Designing a minibinder against Lin1622

The binder covers a mostly helical surface of Lin1622, a protein from Bacilli. A proline and a tyrosine offer nonpolar faces there, while histidines, threonines, a lysine and several arginines make the rest of the site polar and rather basic.

Target sequence: MEYIAHEVAEKLGITVPTLHYYEKAGLLPSIKRNSVGNRIYTEENIEWLYMIVLMREVGVPIREIRSYIQLLLKGPETIPERYQLVTQYKQSVEEKMKAMQTSLKWLGAKVNFYQEMMDTGENKPCRTFLEESELFRLKQAEEQK

The starting design is a 76-residue minibinder that meets this surface mainly through its second and third helices.

Starting sequence: FSPAFRRAKRKFIRAFNDFIDAGNDDEDEVEAILLDFSDDVLDTLEVEGDNDAMFEVVLQMFERYYYRYLRFAASQ

Predicted complex (target, then binder):
């Protein structure tokens, strides 16, 4: 199955110039062209592009994305190396999710603090919130670990 | 960012605005404008070394300006 640039861009949620830039920047091998010079993408090219898009979204540096694609192009002997890299990327995402969950809990407590002030009409200083907040104490305990 | 990158960015924004202000909606021409910017950035990276932030700005500007072009072209 072969695809043109607009079809691929739509499938991946990116722009056509972004597809061309990935090739120019060395993130993809040169893409085949038809007799008129238009790029023709294979299913395999689309699978590579999905991985590139994912790696960008999770914050993988461009040099590492390029290195991963080079390993992929070398063939199955590089599978153990690719496994290690993807495992590291997964772990990095898990750490970011944990940090975001902690921040969400803290902001939730802050929202509740202001809701209480509006409900009661009391104006409590921010120091009172920090001293009373169990989530603040939990965050301090986590930083000590 | 380096002065060279900032010059490339200003050059691109001017070229894109001139394209829109002229009422031009040729997709091949807008792509050439976008890719000229990326070529200028790639030239900068070759001299100054890889810079993930510059690469990301190129992608952000492609997404922003290409969608602006699509909305403009649809209104013609």
């Amino acid at each position: 199955m072969e695809y043109i640039a607009h079809e691929v861009a739509e499938k991946l949620g990116i722009t056509v110039p972004t597809l061309h830039y990935y090739e120019k920047a060395g993130l993809l091998p040169s893409i085949k062209r038809n007799s008129v010079g238009n790029r023709i993408y294979t299913e395999e090219n689309i699978e590579w592009l999905y991985m590139i898009v994912l790696m960008r979204e999770v914050g993988v540096p461009i040099r590492e994305i390029r290195s991963y694609i080079q390993l992929l192009l070398k063939g199955p002997e590089t599978i153990p190396e690719r496994y290690q890299l993807v495992t590291q990327y997964k772990q990095s995402v898990e750490e970011k999710m944990k940090a975001m969950q902690t921040s969400l809990k803290w902001l939730g407590a802050k929202v509740n603090f202001y809701q209480e002030m509006m409900d009661t009409g009391e104006n409590k200083p921010c120091r009172t919130f920090l001293e009373e907040s169990e989530l603040f104490r939990l965050k301090q305990a986590e930083e000590q670990k | 960012f380096s002065p060279a990158f900032r010059r490339a960015k200003r050059k691109f924004i001017r070229a894109f605005n001139d394209f829109i202000d002229a009422g031009n909606d040729d997709e091949d021409e807008v792509e050439a404008i976008l890719l000229d910017f990326s070529d200028d950035v790639l030239d900068t990276l070759e001299v100054e070394g890889d810079n993930d932030a510059m690469f990301e700005v190129v992608l952000q500007m492609f997404e922003r300006y290409y969608y602006r072009y699509l909305r403009f072209a649809a209104s013609q």

Each variant is built on the best design so far, called the template, and compared with it. Every structure described here, and every gain, loss or tie in binding, is estimated by computation and has not been measured.

1. The complex between the target and the F55E variant is predicted to be tighter than that of the starting template. In binder helix 3, Phe55 lies against target Tyr21, Tyr22, Ala25, Leu27 and Ile62. Glutamate keeps the contact with target Ile62, hydrogen-bonds to Tyr21 and forms a salt bridge with Arg66. Nearby, binder Asp52 gains a salt bridge to target Arg63, while binder Leu59 loses touch with target Tyr22 and Arg56. Beside so many arginines, an acid probably suits this spot better than a large nonpolar ring. F55E is carried forward.

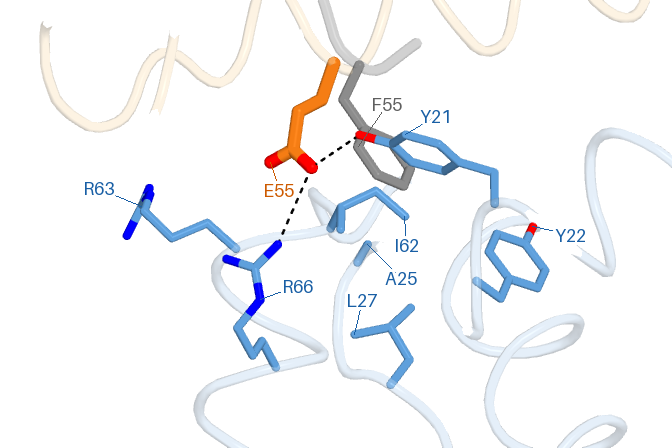
F55E, with the old side chain in gray, the new one in orange, and target residues including Tyr21, Ile62 and Arg66 in blue. Dashes in these pictures mark polar contacts in a single prediction; the text counts only contacts that most of the models share.

2. For L35M+D50E+D52N+E56M, predicted affinity is compromised. Binder Met35 adds target Pro17 to the leucine's contacts with His20 and Lys24, and Glu50, in a binder loop, trades contact with target Arg63 for a salt bridge to Arg66. In helix 3, Asn52 hydrogen-bonds to the backbone of target Ile62 but gives up the salt bridge to Arg63, and Met56 touches target Arg56 without pairing with its charge. Removing two acids may outweigh the gains, although no single edit can be blamed. The template stands.

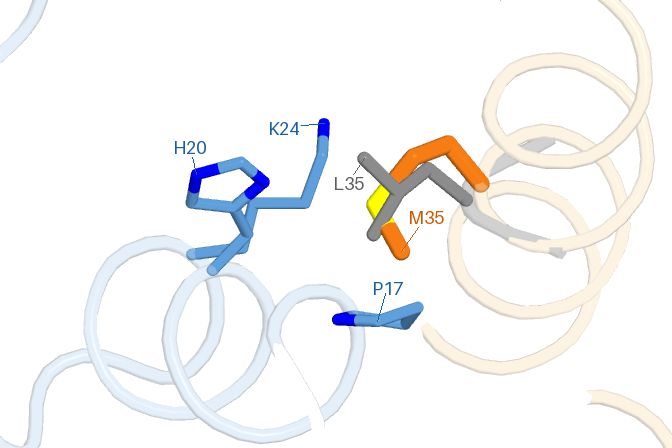
L35M with target Pro17, His20 and Lys24.

3. Scoring Y67R suggests far poorer binding to the target. Tyr67 in binder helix 3 rests against target Thr15, and with arginine there the binder cannot be placed reliably. Losing the ring, or bringing positive charge toward a basic surface, could be responsible, but there are no new contacts to check either idea against. Tyr67 stays.

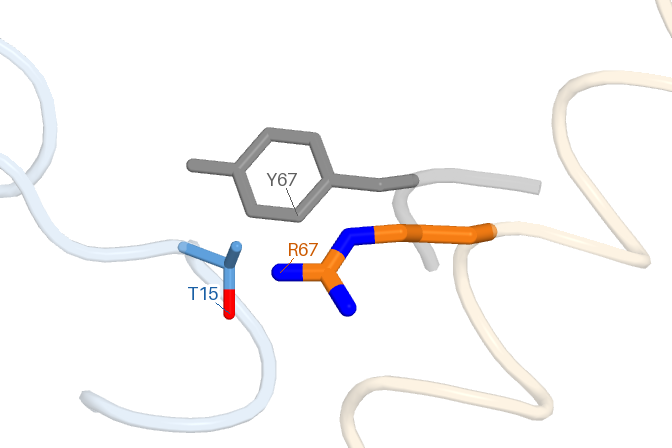
Y67R beside target Thr15.

4. Set against the template, the L59W variant is predicted to bind much worse. Leu59 in binder helix 3 contacts target Tyr21 and Ile62, whereas the variant yields no trustworthy model of the complex. A plausible reading is that the rigid indole is too large for a space that accommodates leucine. The edit is dropped.

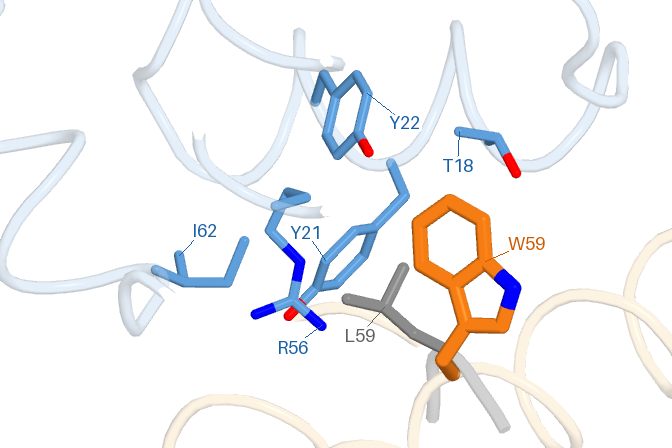
L59W among target Thr18, Tyr21, Tyr22, Arg56 and Ile62.

5. The computed consequence of E27R+L34P+L35A+F62M for complex formation is a large loss. In the template, binder Glu27 grazes target His6, Leu34 touches target Pro17, Leu35 meets target His20 and Lys24, and Phe62 covers target Pro17 and Tyr21. How the variant sits is uncertain. Proline within helix 2 is a natural suspect, since it lacks the amide hydrogen that helical bonding needs, but its effect cannot be separated from the others. None of the four is kept.

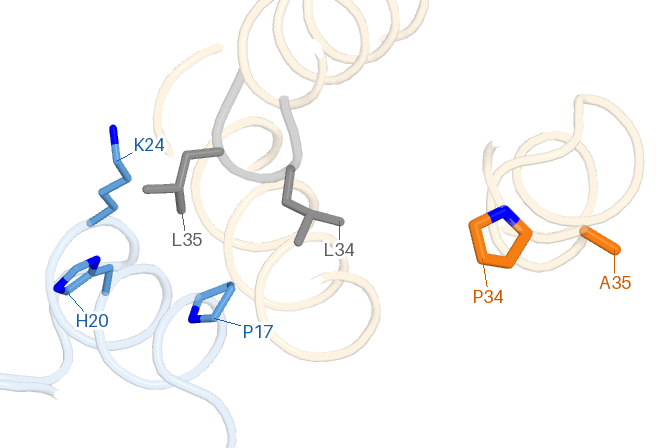
L35A and L34P laid onto the template's pose, with target Pro17, His20 and Lys24.

6. For L35D, the model gives greatly improved binding to the target. Leu35 in binder helix 2 simply leans on target His20 and Lys24. Aspartate hydrogen-bonds to the histidine and stays against the lysine, so a short acid appears to match this polar pair much better. Binder Ser38 and Leu42 also pick up target Lys24 and Ala25, respectively. The gain comes even though binder Glu55 loses its salt bridge to target Arg66, and binder Val58 and Leu59 lose contact with target Tyr21. L35D joins the template.

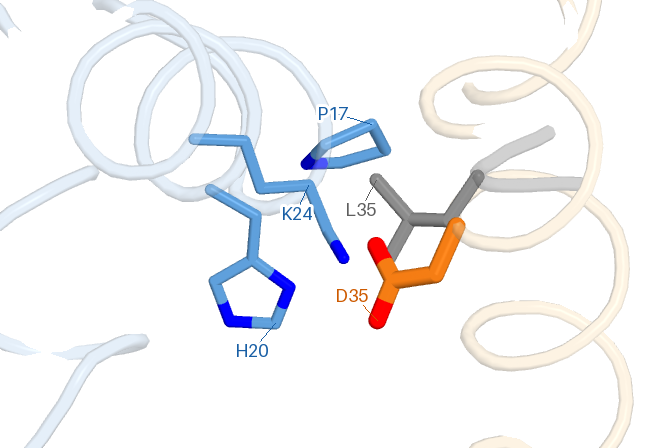
L35D with target Pro17, His20 and Lys24.

7. The N17D+V30I+E31L+F62I variant is expected to hold the target more tightly than the template does. Binder positions 17, in helix 1, and 30, in helix 2, make no lasting target contact before or after. Binder Glu31 only skims target His6, Val16 and His20, whereas leucine settles onto Val16 and Pro17. Binder Ile62 keeps the phenylalanine's contacts with target Pro17 and Tyr21. Elsewhere, binder Val58 and Leu59 return to target Tyr21, and binder Asp39 takes over from Ser38 in lying against target Lys24. Better nonpolar matching at position 31 is a reasonable explanation, but the credit belongs to the group. All four edits are carried forward.

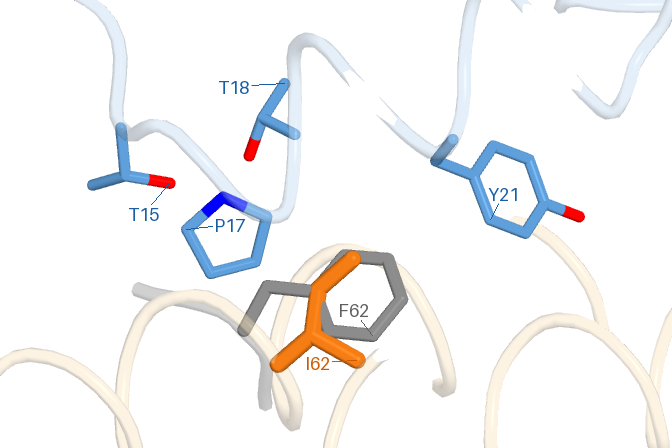
F62I with target Thr15, Pro17, Thr18 and Tyr21.

8. Predicted affinity for L34F is unaltered. Both side chains reach from binder helix 2 to target Pro17, and the variant loses the contact between binder Val58 and target Tyr21. The ring finds no additional partner, which may be why its extra size brings nothing. The template keeps Leu34.

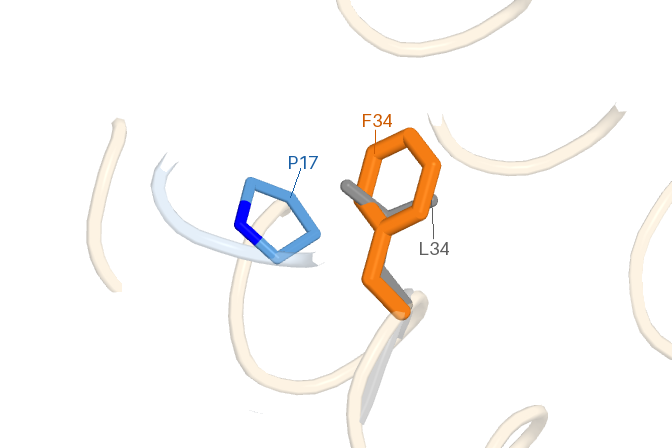
L34F beside target Pro17.

9. Scoring E63A suggests unchanged binding to the target. Glu63 in binder helix 3 makes only glancing contact with target Thr15 and Thr18, as does alanine. The carboxylate therefore seems to contribute little here. The edit is not adopted.

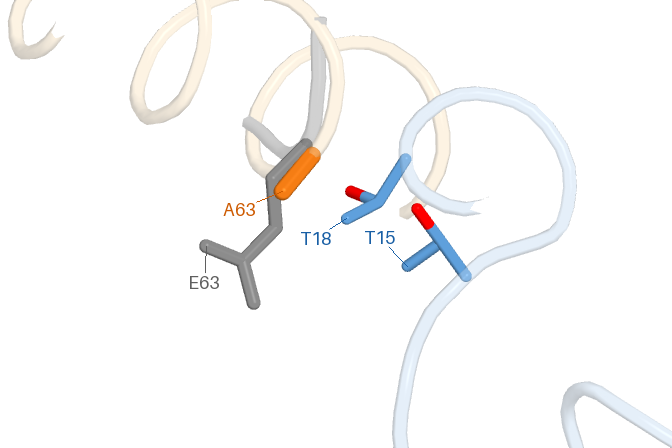
E63A with target Thr15 and Thr18.

10. When the Y66F variant is compared with the template, its modelled binding is equivalent. Either ring, projecting from binder helix 3, lies against target Thr15 and Pro17. Because this edit removes only the hydroxyl, it suggests that the ring is what makes the contact. Tyr66 is retained.

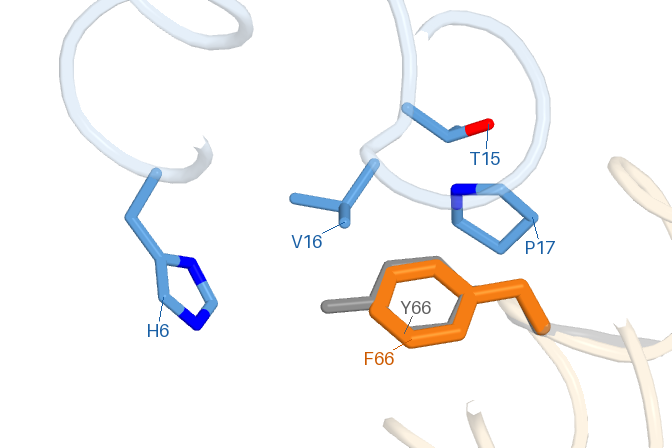
Y66F with target His6, Thr15, Val16 and Pro17.

11. L34V makes no computed difference to complex formation. The smaller valine still reaches target Pro17 from helix 2, although binder Val58 again loses target Tyr21. Since valine, leucine and phenylalanine fare alike, binder position 34 appears to accept nonpolar side chains of quite different sizes. The template is unchanged.

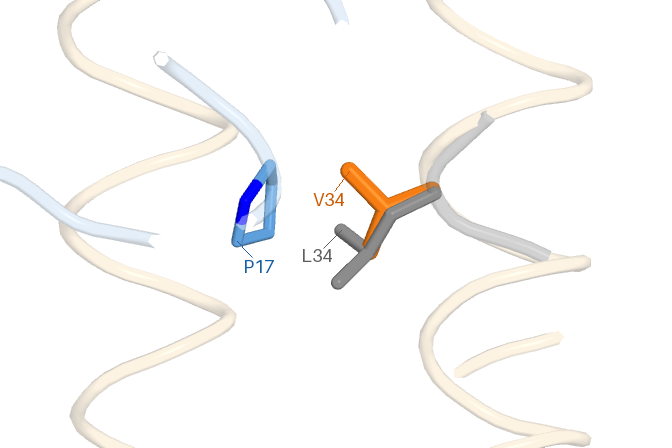
L34V beside target Pro17.

12. For Q76R, the model reports unaltered binding. This is the binder's C-terminal residue, outside the helices, and neither glutamine nor arginine holds a steady contact with the target. The added charge is presumably too remote to matter. Gln76 remains.

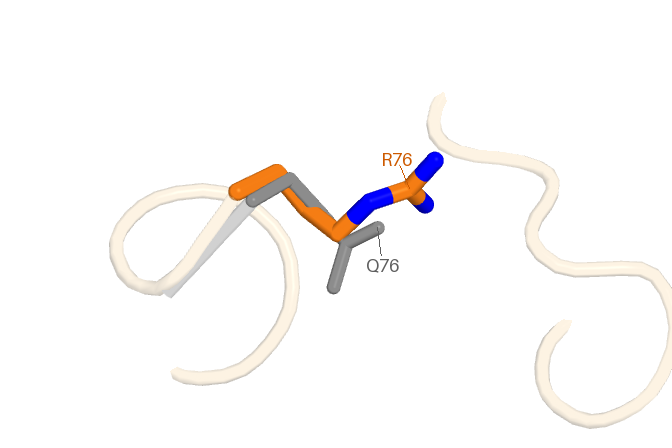
Q76R, with no target residue near enough to be drawn.

13. The complex with the L31I variant is predicted to be about as tight as the template's. Leu31 in binder helix 2 touches target Val16 and Pro17, while isoleucine, which branches closer to the backbone, touches only Val16. The lost contact has no evident cost, perhaps because other binder residues still cover the proline. Leu31 stays.

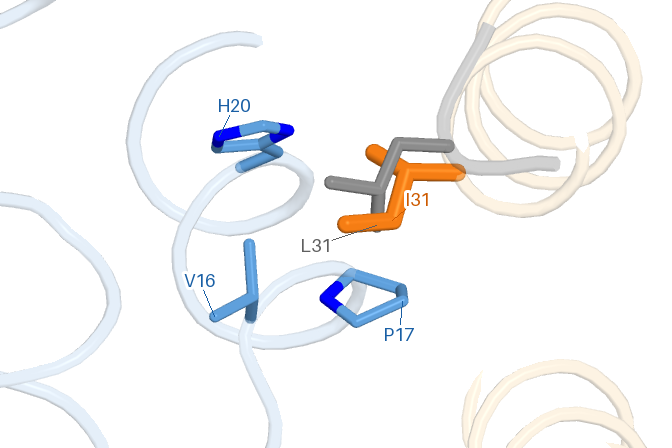
L31I with target Val16, Pro17 and His20.

14. Expected affinity for D39A is essentially the same. Asp39 in binder helix 2 forms a salt bridge with target Lys24, which alanine scarcely reaches. Surface salt bridges often yield little net energy because water competes for both charges, and binder Asp35 also lies against this lysine. Either could explain the tie. The template keeps Asp39.

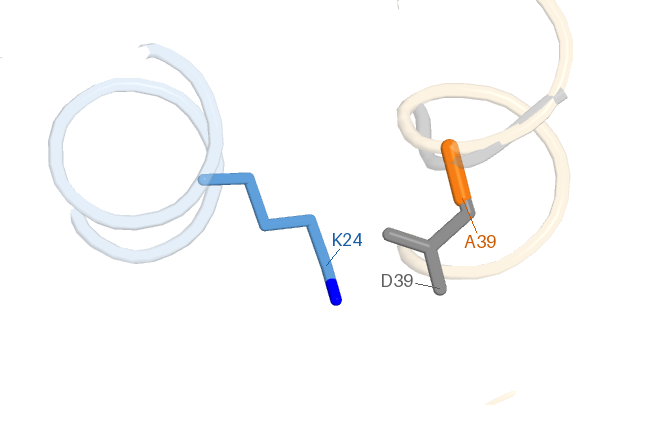
D39A beside target Lys24.

15. Scoring V58F suggests no change in binding. Like valine, phenylalanine at this helix 3 position contacts target Tyr21. However, binder Ile62 loses that tyrosine, and binder Asp39 lies less closely against target Lys24. The larger side chain seems to redistribute contact without improving it, and is not carried forward.

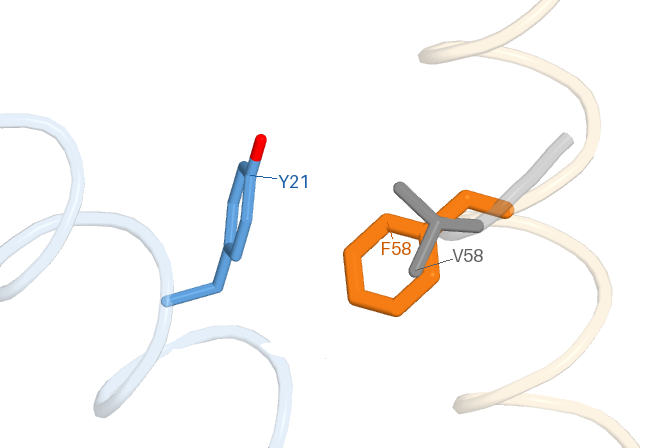
V58F beside target Tyr21.

16. Weighed against the template, the E63D variant has equivalent predicted binding. Where binder Glu63 hardly meets target Thr15 and Thr18, aspartate hydrogen-bonds to both and sits against Thr15. The added contacts do not explain the tie, though they may merely replace bonds to water. Glu63 is retained.

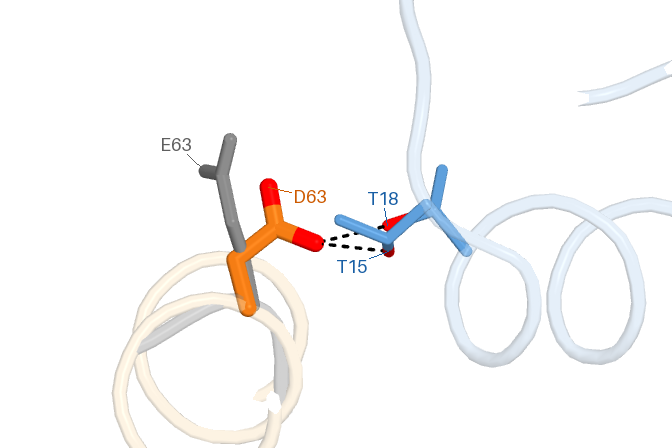
E63D with target Thr15 and Thr18.

17. D35P brings a large computed loss in complex formation. Binder Asp35 hydrogen-bonds to target His20 and lies against both it and Lys24, while the proline variant has no dependable placement on the target. Proline removes the carboxylate and may also distort helix 2, so both chemistry and backbone shape could contribute. Asp35 stays.

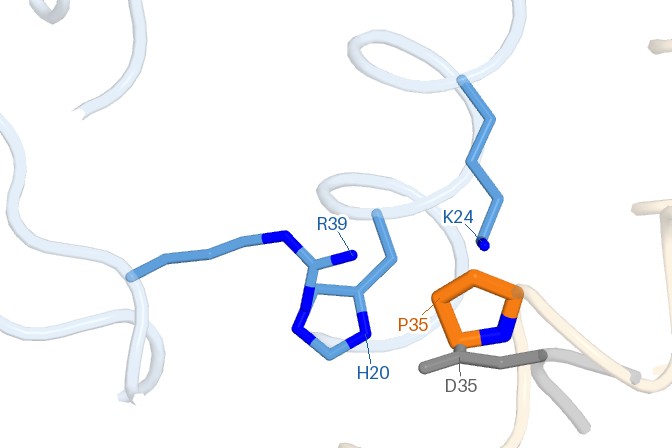
D35P laid onto the template's pose, with target His20, Lys24 and Arg39.

18. For A32E, the model indicates unaltered binding to the target. Although position 32 lies in binder helix 2 next to Leu31, neither alanine nor glutamate makes a persistent target contact. An extra acid without a partner apparently offers nothing, even against a basic site. The edit is not kept.

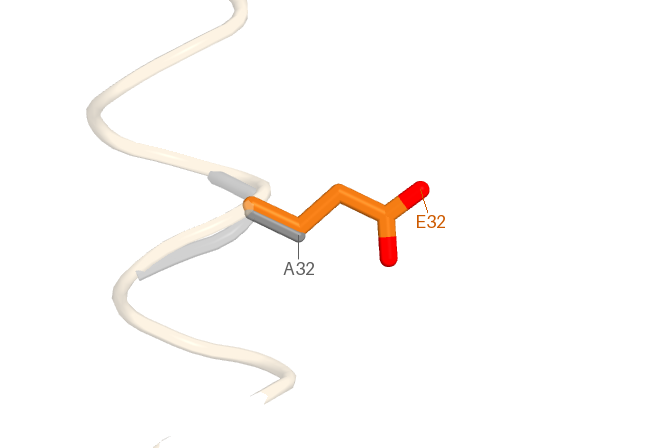
A32E, with no target residue close enough to be shown.

The best design overall is variant 7, which carries N17D+V30I+E31L+L35D+F55E+F62I relative to the start. It is predicted to bind far better than the starting design, and its interface is modelled with confidence.

Final sequence: FSPAFRRAKRKFIRAFDDFIDAGNDDEDEILAILDDFSDDVLDTLEVEGDNDAMEEVVLQMIERYYYRYLRFAASQ

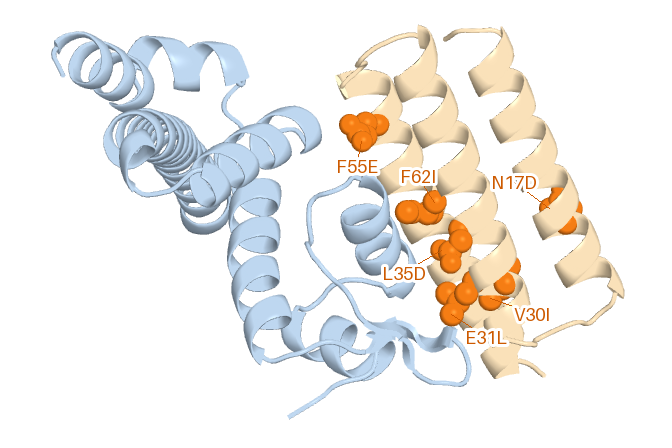
The whole final complex, with the target in pale blue, the binder in pale orange and the side chains that differ from the start as orange spheres.

The predictions favor a binder that covers target Val16, Pro17 and Tyr21 with nonpolar side chains. Binder Leu31, Leu34, Ile62 and Tyr66 gather around the proline, binder Leu42, Val58, Leu59 and Ile62 meet the tyrosine, and binder Tyr67 rests on target Thr15. Positions 31, 34, 58 and 66 tolerate the nonpolar alternatives tried singly, with no reward for extra bulk.

Around that patch, the predictions favor well-placed acids. The clearest cases are binder Asp35, facing target His20 and Lys24, and binder Glu55, hydrogen-bonded to target Tyr21. Binder Asp52 and Glu56 pair with target Arg63 and Arg56 and seem worth keeping, though they are only tested within a group. Acids at binder positions 32, 39 and 63 make little difference. The changes to avoid are tryptophan at 59, arginine at 67 and proline in the contacting stretch of helix 2, most clearly at 35.